Target, a phosphotyrosine protein phosphatase I domain-containing protein from Bacteroidota: MLNQIKDKIGNLMLKGKTASGRKRGVYNFENARTVGIIVNSDSQKTFEAVREFMKFIKSKNIEVFSIGYVESQEVLDSYSRQIGMDYFTKKECTRMGKPKIQKASEFSEKDFDIMIDLSLSSVVPLKYIATASRAKFKIGRFDEQSNFYDLMIDISKKPELDYFIEQIKHYLSLLKRN

Starting design, a 68-residue minibinder: MIIVIRFVDPDDVEVRFRRGGRVEPVRVERYGDFKVSSPVNDPRRMVIIPARDTERARREAREYLRSL

A model of the two together, with the target as the first chain:
Amino acid sequence: MLNQIKDKIGNLMLKGKTASGRKRGVYNFENARTVGIIVNSDSQKTFEAVREFMKFIKSKNIEVFSIGYVESQEVLDSYSRQIGMDYFTKKECTRMGKPKIQKASEFSEKDFDIMIDLSLSSVVPLKYIATASRAKFKIGRFDEQSNFYDLMIDISKKPELDYFIEQIKHYLSLLKRN
Amino acid sequence: MIIVIRFVDPDDVEVRFRRGGRVEPVRVERYGDFKVSSPVNDPRRMVIIPARDTERARREAREYLRSL
Repeated sequence: MLNQIKDKIGNLMLKGKTASGRKRGVYNFENARTVGIIVNSDSQKTFEAVREFMKFIKSKNIEVFSIGYVESQEVLDSYSRQIGMDYFTKKECTRMGKPKIQKASEFSEKDFDIMIDLSLSSVVPLKYIATASRAKFKIGRFDEQSNFYDLMIDISKKPELDYFIEQIKHYLSLLKRN
Repeated sequence: MIIVIRFVDPDDVEVRFRRGGRVEPVRVERYGDFKVSSPVNDPRRMVIIPARDTERARREAREYLRSL
């Protein structure tokens, strides 16, 4: 009950936070120069999957950065972090879930060609970042209530991160770009 | 306009296009190994879908896109 009310209040605050006037376009890994990744990073498996996906993107001569939400500092300390992989925790957010740290606003203000939200569930701190992002092409999982992505992919058939990454690679290669 | 890629059943994929919360009319053209979905009012915004999840169908879809 209380969590549902908190989610509703957080979602109401998000309605006014869309990055107004952002440039929009259709991009894939052949025409993108910069990519941003948003992830709910609560396991070593997720961390490793994101690291490998970033290596794939870098192999295309694309600059890539990630920002991850991590449940606790203890979990974060267990990761072998690399340059370009930023993280923040619940303690770095307001009571209503808005990120309070500079790295979150910097991510949203960066001119990414593609932003990829790898979240498999609704995470309010990450929604703040994704909604505010100035990226030209925003990708996320299908959610009937979301209106700020440019491409949504339904992963209900197999709601797993590796499957989602594979679907993103696949369908980006089949869009007619600008 | 938002491109939505949804699975209708285990081996069938639907593409929707949303504008202002409404689903736009979609034209579907079928080519055996793949299909092409586009908004009726914006045919240049197309998505090409393999008819099944095989490397052959994926290759045929990519080759069609490159021919455009």

The target's site comprises a strand (Leu151 to Ile153), the loops flanking it, and a helix bearing His170, Tyr171 and Leu174, followed by Leu175 and Lys176. The binder's first strand pairs with the target's strand, while its fifth strand and its helix meet the target's helix and the loop beyond.

None of these binders has been made or tested, so all structures and binding effects are predictions. Each mutant is built on, and compared with, the best design so far, called the template. Residues numbered above 100 belong to the target, and the rest to the binder unless stated otherwise.

## Mutant 1: V47I/I49L

V47I/I49L is predicted to bind worse. Both side chains keep their partners, Leu175 and Tyr171 respectively, but the backbone hydrogen bond between Ile48 and Leu174 disappears. Even conservative swaps may nudge a strand out of position.

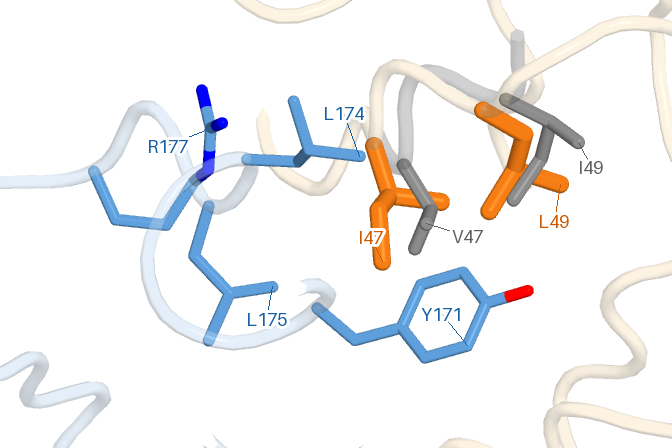
V47I/I49L near Tyr171, Leu174 and Leu175, with old side chains gray, new ones orange and target residues blue. In every panel, a dashed line is a polar contact in that particular model; the text goes by what most predictions agree on, which may be fewer bonds.

## Mutant 2: I2H/P10D

With I2H/P10D, predicted binding is reduced. His2 hydrogen-bonds to the Tyr149 backbone, and Asp10 replaces proline's backbone hydrogen bond to Lys157 with a salt bridge. These sensible pairings come at a price: position 2 stops touching Asn147, and Arg18 loses its hydrogen bond to Ser146.

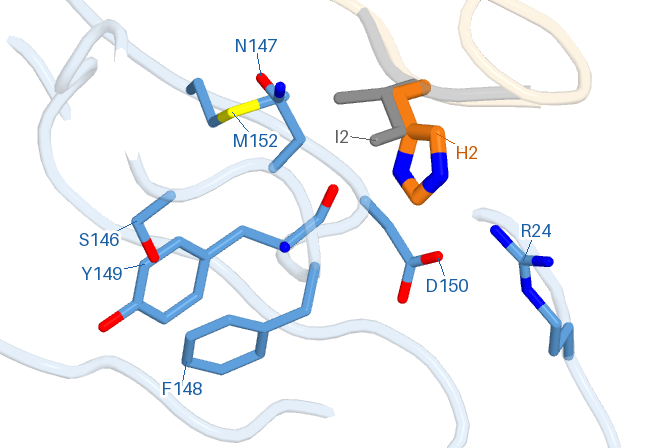
I2H beside Phe148, Tyr149 and Met152.

## Mutant 3: I48G/R58K

I48G/R58K is much less likely to bind, by the model. No reliable pose emerges. In the template, Ile48 bonds to Leu174 through its backbone and Arg58 rests against His170. Glycine may loosen the strand while lysine alters the helix contact, but their effects cannot be separated.

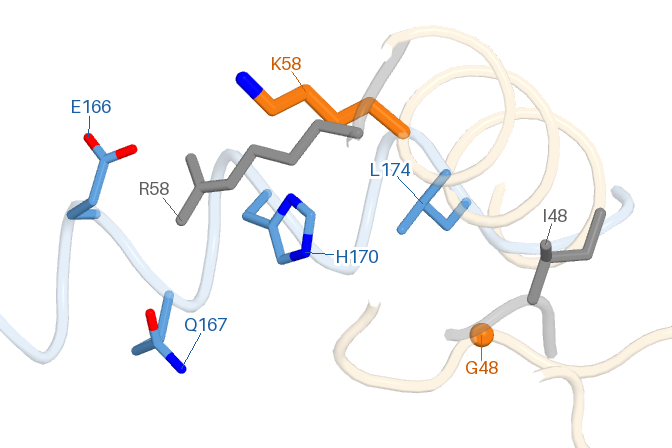
I48G/R58K on the template's pose, near His170 and Leu174.

## Mutant 4: I5N/P50V

I5N/P50V is expected to be a far weaker binder. The model cannot place it with confidence. Ile5 normally lies against Leu151 and Tyr171, a hydrophobic setting that probably suits polar asparagine poorly. Replacing Pro50 also disturbs a contact with His170 and Leu174.

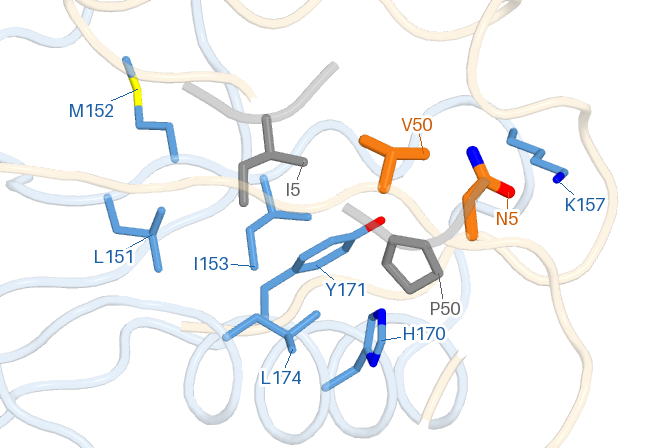
I5N/P50V on the template's pose, near Leu151, Tyr171 and Leu174.

## Mutant 5: M1K/V13L

M1K/V13L is predicted to be harmful. Both original residues only graze the target, yet the binder shifts. Lys1 gains a backbone hydrogen bond to Asn147, while Ile2 leaves Tyr149 and Met152, and Arg6 loses its salt bridge to Asp154. Peripheral swaps can evidently disturb central contacts.

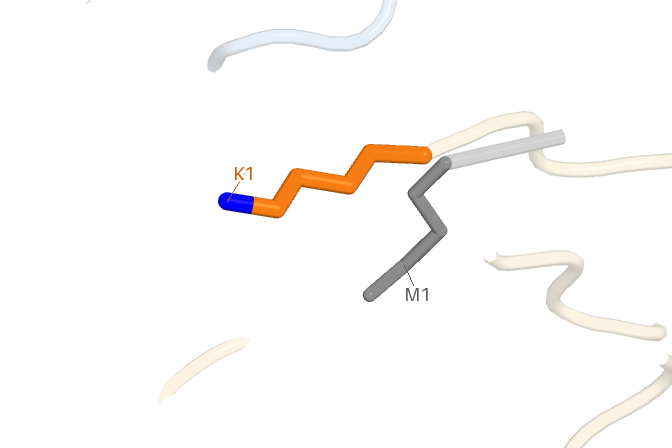
M1K, with the template laid onto the mutant's pose.

## Mutant 6: R6V/L68M

For R6V/L68M, predicted binding is sharply reduced. The pose becomes uncertain. Arg6 lies along Phe142 and pairs its charge with Asp154, whereas valine is short and neutral. Since Leu68 merely brushes Lys176, position 6 is the likelier cause.

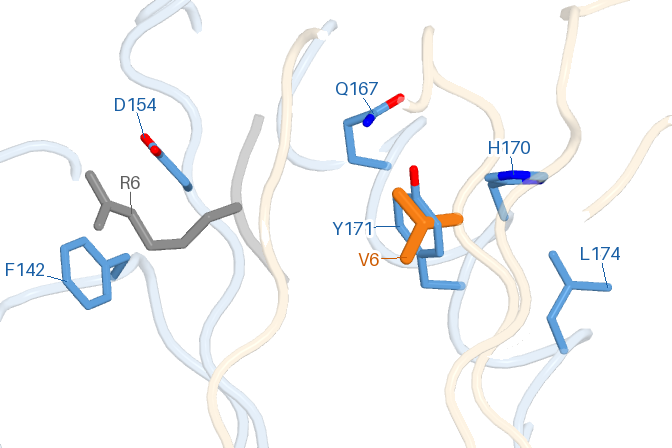
R6V on the template's pose, near Phe142 and Asp154.

## Mutant 7: R6P/I49W

R6P/I49W is predicted to bind far worse. Again, no dependable pose is found. Proline removes the salt bridge and could distort the paired strand, while tryptophan may be too bulky for Ile49's place against Tyr171.

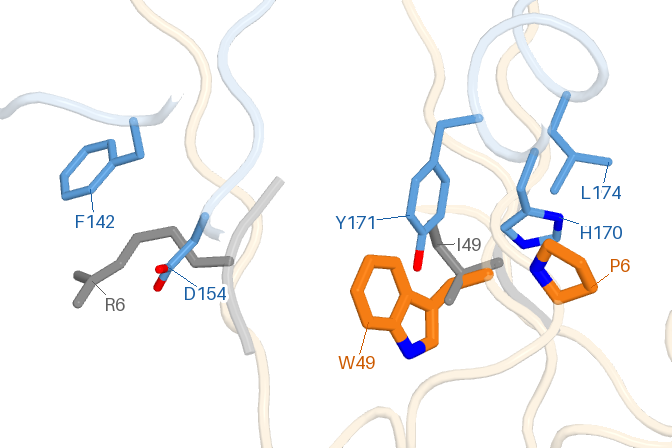
R6P/I49W on the template's pose, near Phe142, Asp154 and Tyr171.

## Mutant 8: R58L/L65F

By the model, R58L/L65F is much less likely to bind. Its placement is unresolved. Leucine removes a long, charged side chain beside His170, and a rigid phenyl ring may fit poorly where Leu65 meets Leu174, Leu175 and Lys176.

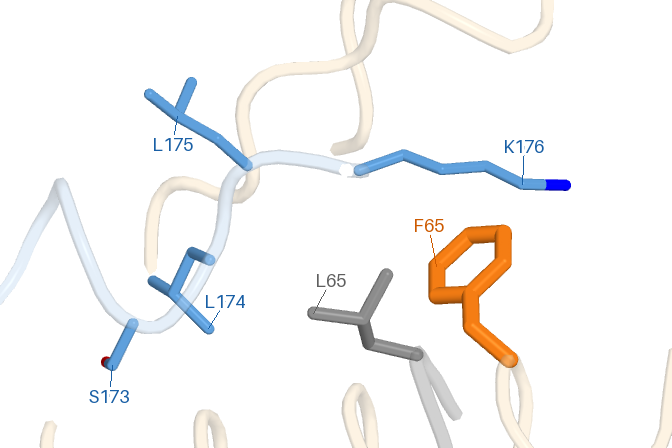
L65F on the template's pose, near Leu174, Leu175 and Lys176.

## Mutant 9: I2T/R62E

I2T/R62E leaves predicted binding essentially unchanged. Thr2 keeps the Met152 contact, touches Asp150 and hydrogen-bonds to the Tyr149 backbone, as suits a small side chain with both methyl and hydroxyl groups. Glu62, like the arginine, only skims Ser173 and Leu174. The starting design remains the template.

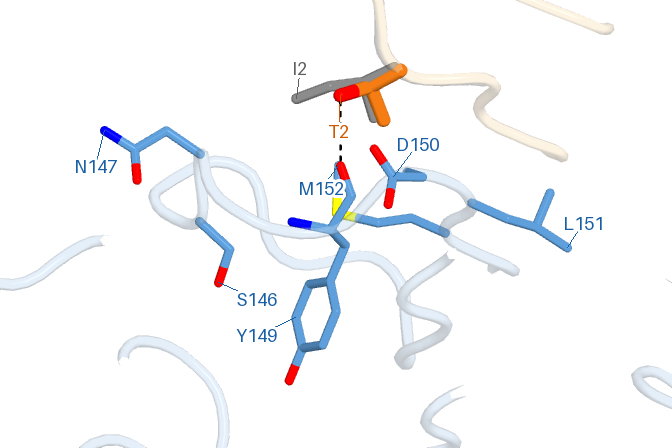
I2T beside Tyr149, Asp150 and Met152.

## Mutant 10: I2T/I48G

I2T/I48G is expected to be a stronger binder. Thr2 makes the same contacts as in mutant 9. Gly48 preserves the backbone hydrogen bond to Leu174, which needs no side chain, so glycine is not inherently disruptive here. Phe7 gains Tyr171, and Ile5 trades Leu151 for Ile153. Neither swap is tested alone, and both enter the template.

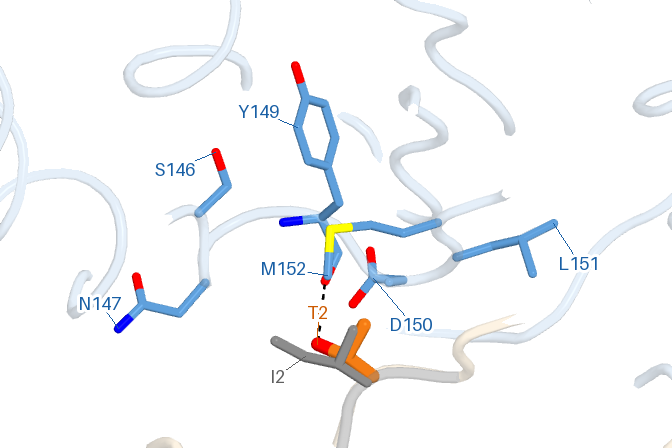
I2T with Tyr149, Asp150 and Met152.

## Mutant 11: R6F/L65I

R6F/L65I is predicted to be harmless, but no improvement. Phe6 gives up the salt bridge yet still lies against Phe142 and Asp154, and Ile65 adds contact with Leu175. Covering Phe142 may matter as much as the charge, although one swap could be offsetting the other. Neither is kept.

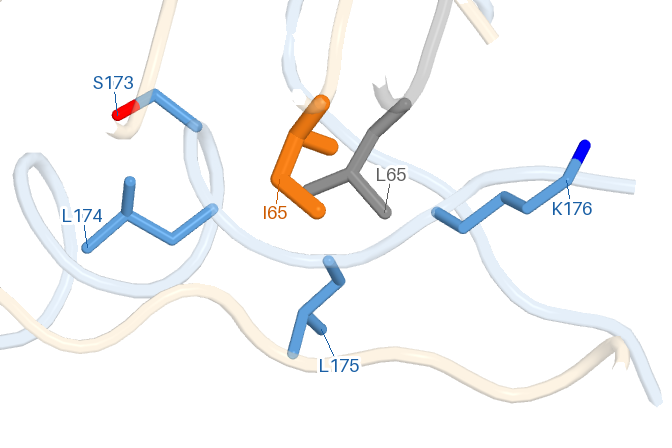
L65I beside Leu174, Leu175 and Lys176.

## Mutant 12: F7P/R58K/A61Y

With F7P/R58K/A61Y, predicted binding is improved. Pro7 stays against Asp154 but lacks phenylalanine's contact with Tyr171. Lys58 moves from arginine's partner, His170, to Leu174. Where Ala61 scarcely reached Leu174, Tyr61 lies against it and hydrogen-bonds to its backbone. Fuller coverage of this leucine plausibly helps, though no swap is isolated.

All three join the template. It now holds both swaps of mutant 3, showing how much context matters.

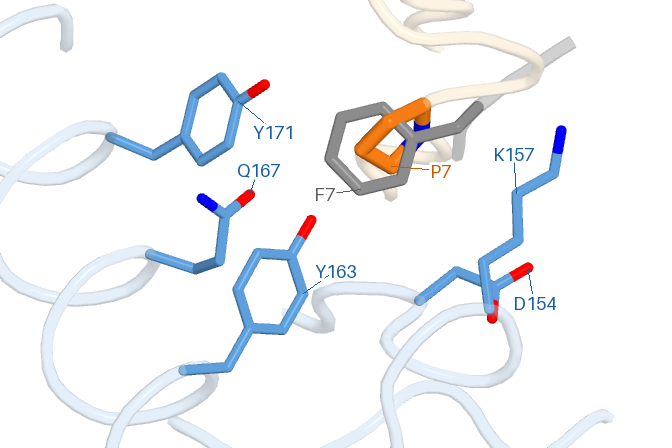
F7P near Asp154 and Tyr171.

## Mutant 13: R6I/V13S

R6I/V13S is expected to be a much weaker binder. The model settles on no clear pose. Isoleucine lacks arginine's reach and charge at Phe142 and Asp154, and it branches close to the backbone, as valine does. Serine also removes the nonpolar surface that Val13 presents to Tyr171 in this template.

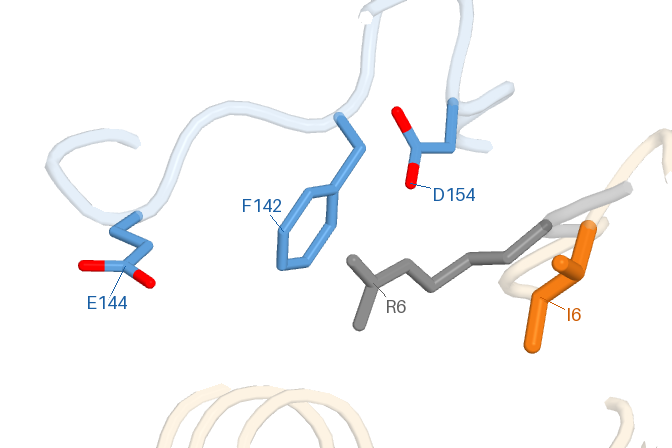
R6I near Phe142 and Asp154.

## Mutant 14: Y31R/A51L

Y31R/A51L is predicted to bind better. Neither position touches the target consistently, before or after, so contacts do not explain the gain. An effect on the binder's own fold is possible. Both swaps are carried forward.

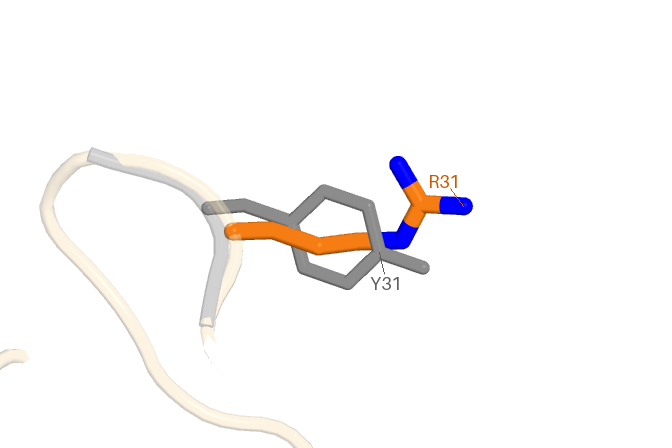
Y31R, with no target residue close enough to draw.

## Mutant 15: S37F/E55P

S37F/E55P is less likely to bind, by the model. These positions also lack lasting target contacts, yet Arg6 loses Phe142 and its salt bridge, and Pro7 leaves Asp154. Proline in the helix or the added bulk in the fourth strand may alter the fold.

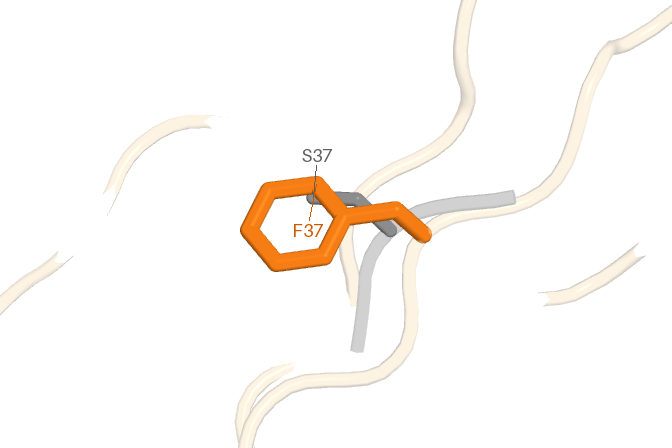
S37F, with no target residue in drawing range.

## Mutant 16: T2I/L65I

T2I/L65I is predicted to be very harmful. Ile2 cannot make threonine's hydrogen bond to Tyr149, and Ile65 moves from Lys176 to Arg177. Elsewhere, Arg6 leaves Phe142 and Met46 loses its backbone bond to Lys176. Because L65I was tolerated in mutant 11, losing Thr2 is the likelier cause, though the template has changed since.

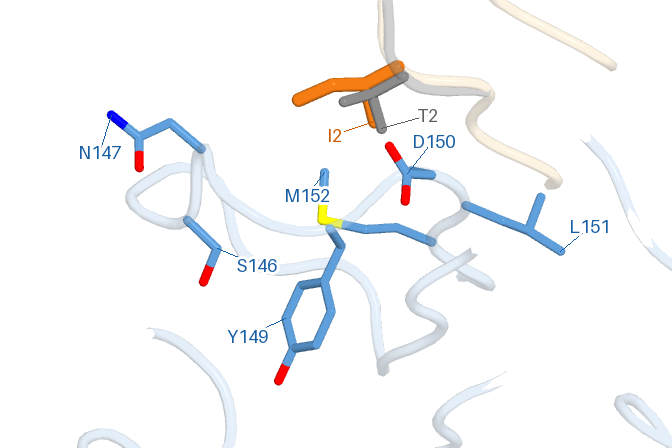
T2I beside Asn147, Tyr149 and Met152.

## Mutant 17: R6E/D9T

R6E/D9T is predicted to bind worse. Glu6 loses Phe142 and puts a negative charge beside Asp154, presumably turning attraction into repulsion. Thr9 gives up aspartate's marginal contact with Lys157, and Pro7 comes away from Asp154.

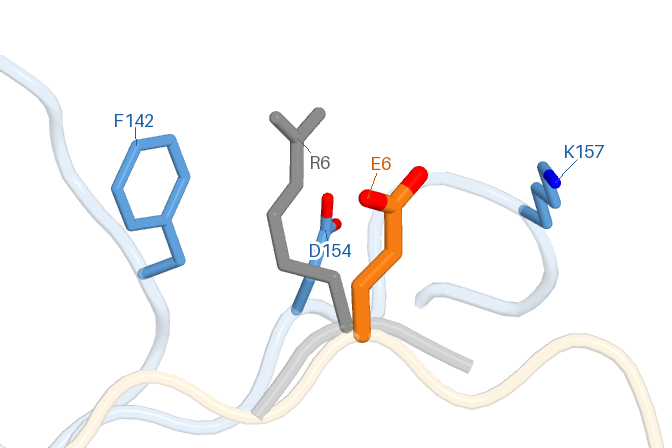
R6E near Phe142, Asp154 and Lys157.

## The final design

The best design is mutant 14, which carries I2T/F7P/Y31R/I48G/A51L/R58K/A61Y and is predicted to bind far better than the start, with a confidently modelled interface.

Final sequence: MTIVIRPVDPDDVEVRFRRGGRVEPVRVERRGDFKVSSPVNDPRRMVGIPLRDTERAKREYREYLRSL

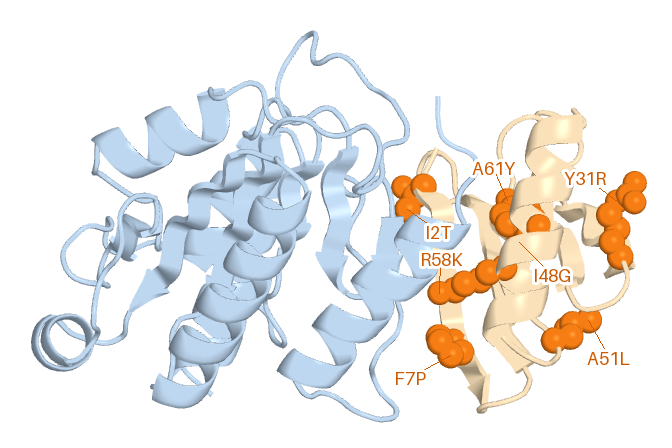
The final complex, with the target pale blue, the binder pale orange and side chains that differ from the start as orange spheres.

## What the target wants

The predictions favor a binder anchored through its backbone in two places. Ile3 and Ile5 pair with the target's Asp150, Met152 and Asp154, while Met46 and Gly48 bond to Lys176 and Leu174. Hydrophobic side chains fill the space between: Ile3 and Ile5 on Leu151, Val47 on Leu175, and Ile5, Pro7, Val13 and Ile49 around Tyr171.

At position 2, the favored designs carry a small hydroxyl-bearing residue, threonine, that reaches the Tyr149 backbone. Position 6 appears to need a large side chain covering Phe142. Arginine also complements Asp154, and phenylalanine is tolerated. Around Leu174, the favored set is Pro50, Lys58 and Tyr61, whose ring and hydroxyl suit the leucine's side chain and backbone.

The predictions argue against valine, isoleucine, proline or glutamate at position 6, polar residues at 5 and 13, aromatic bulk at 49 and 65, and proline at helix position 55. Every mutant combines swaps, so each of these warnings is an inference.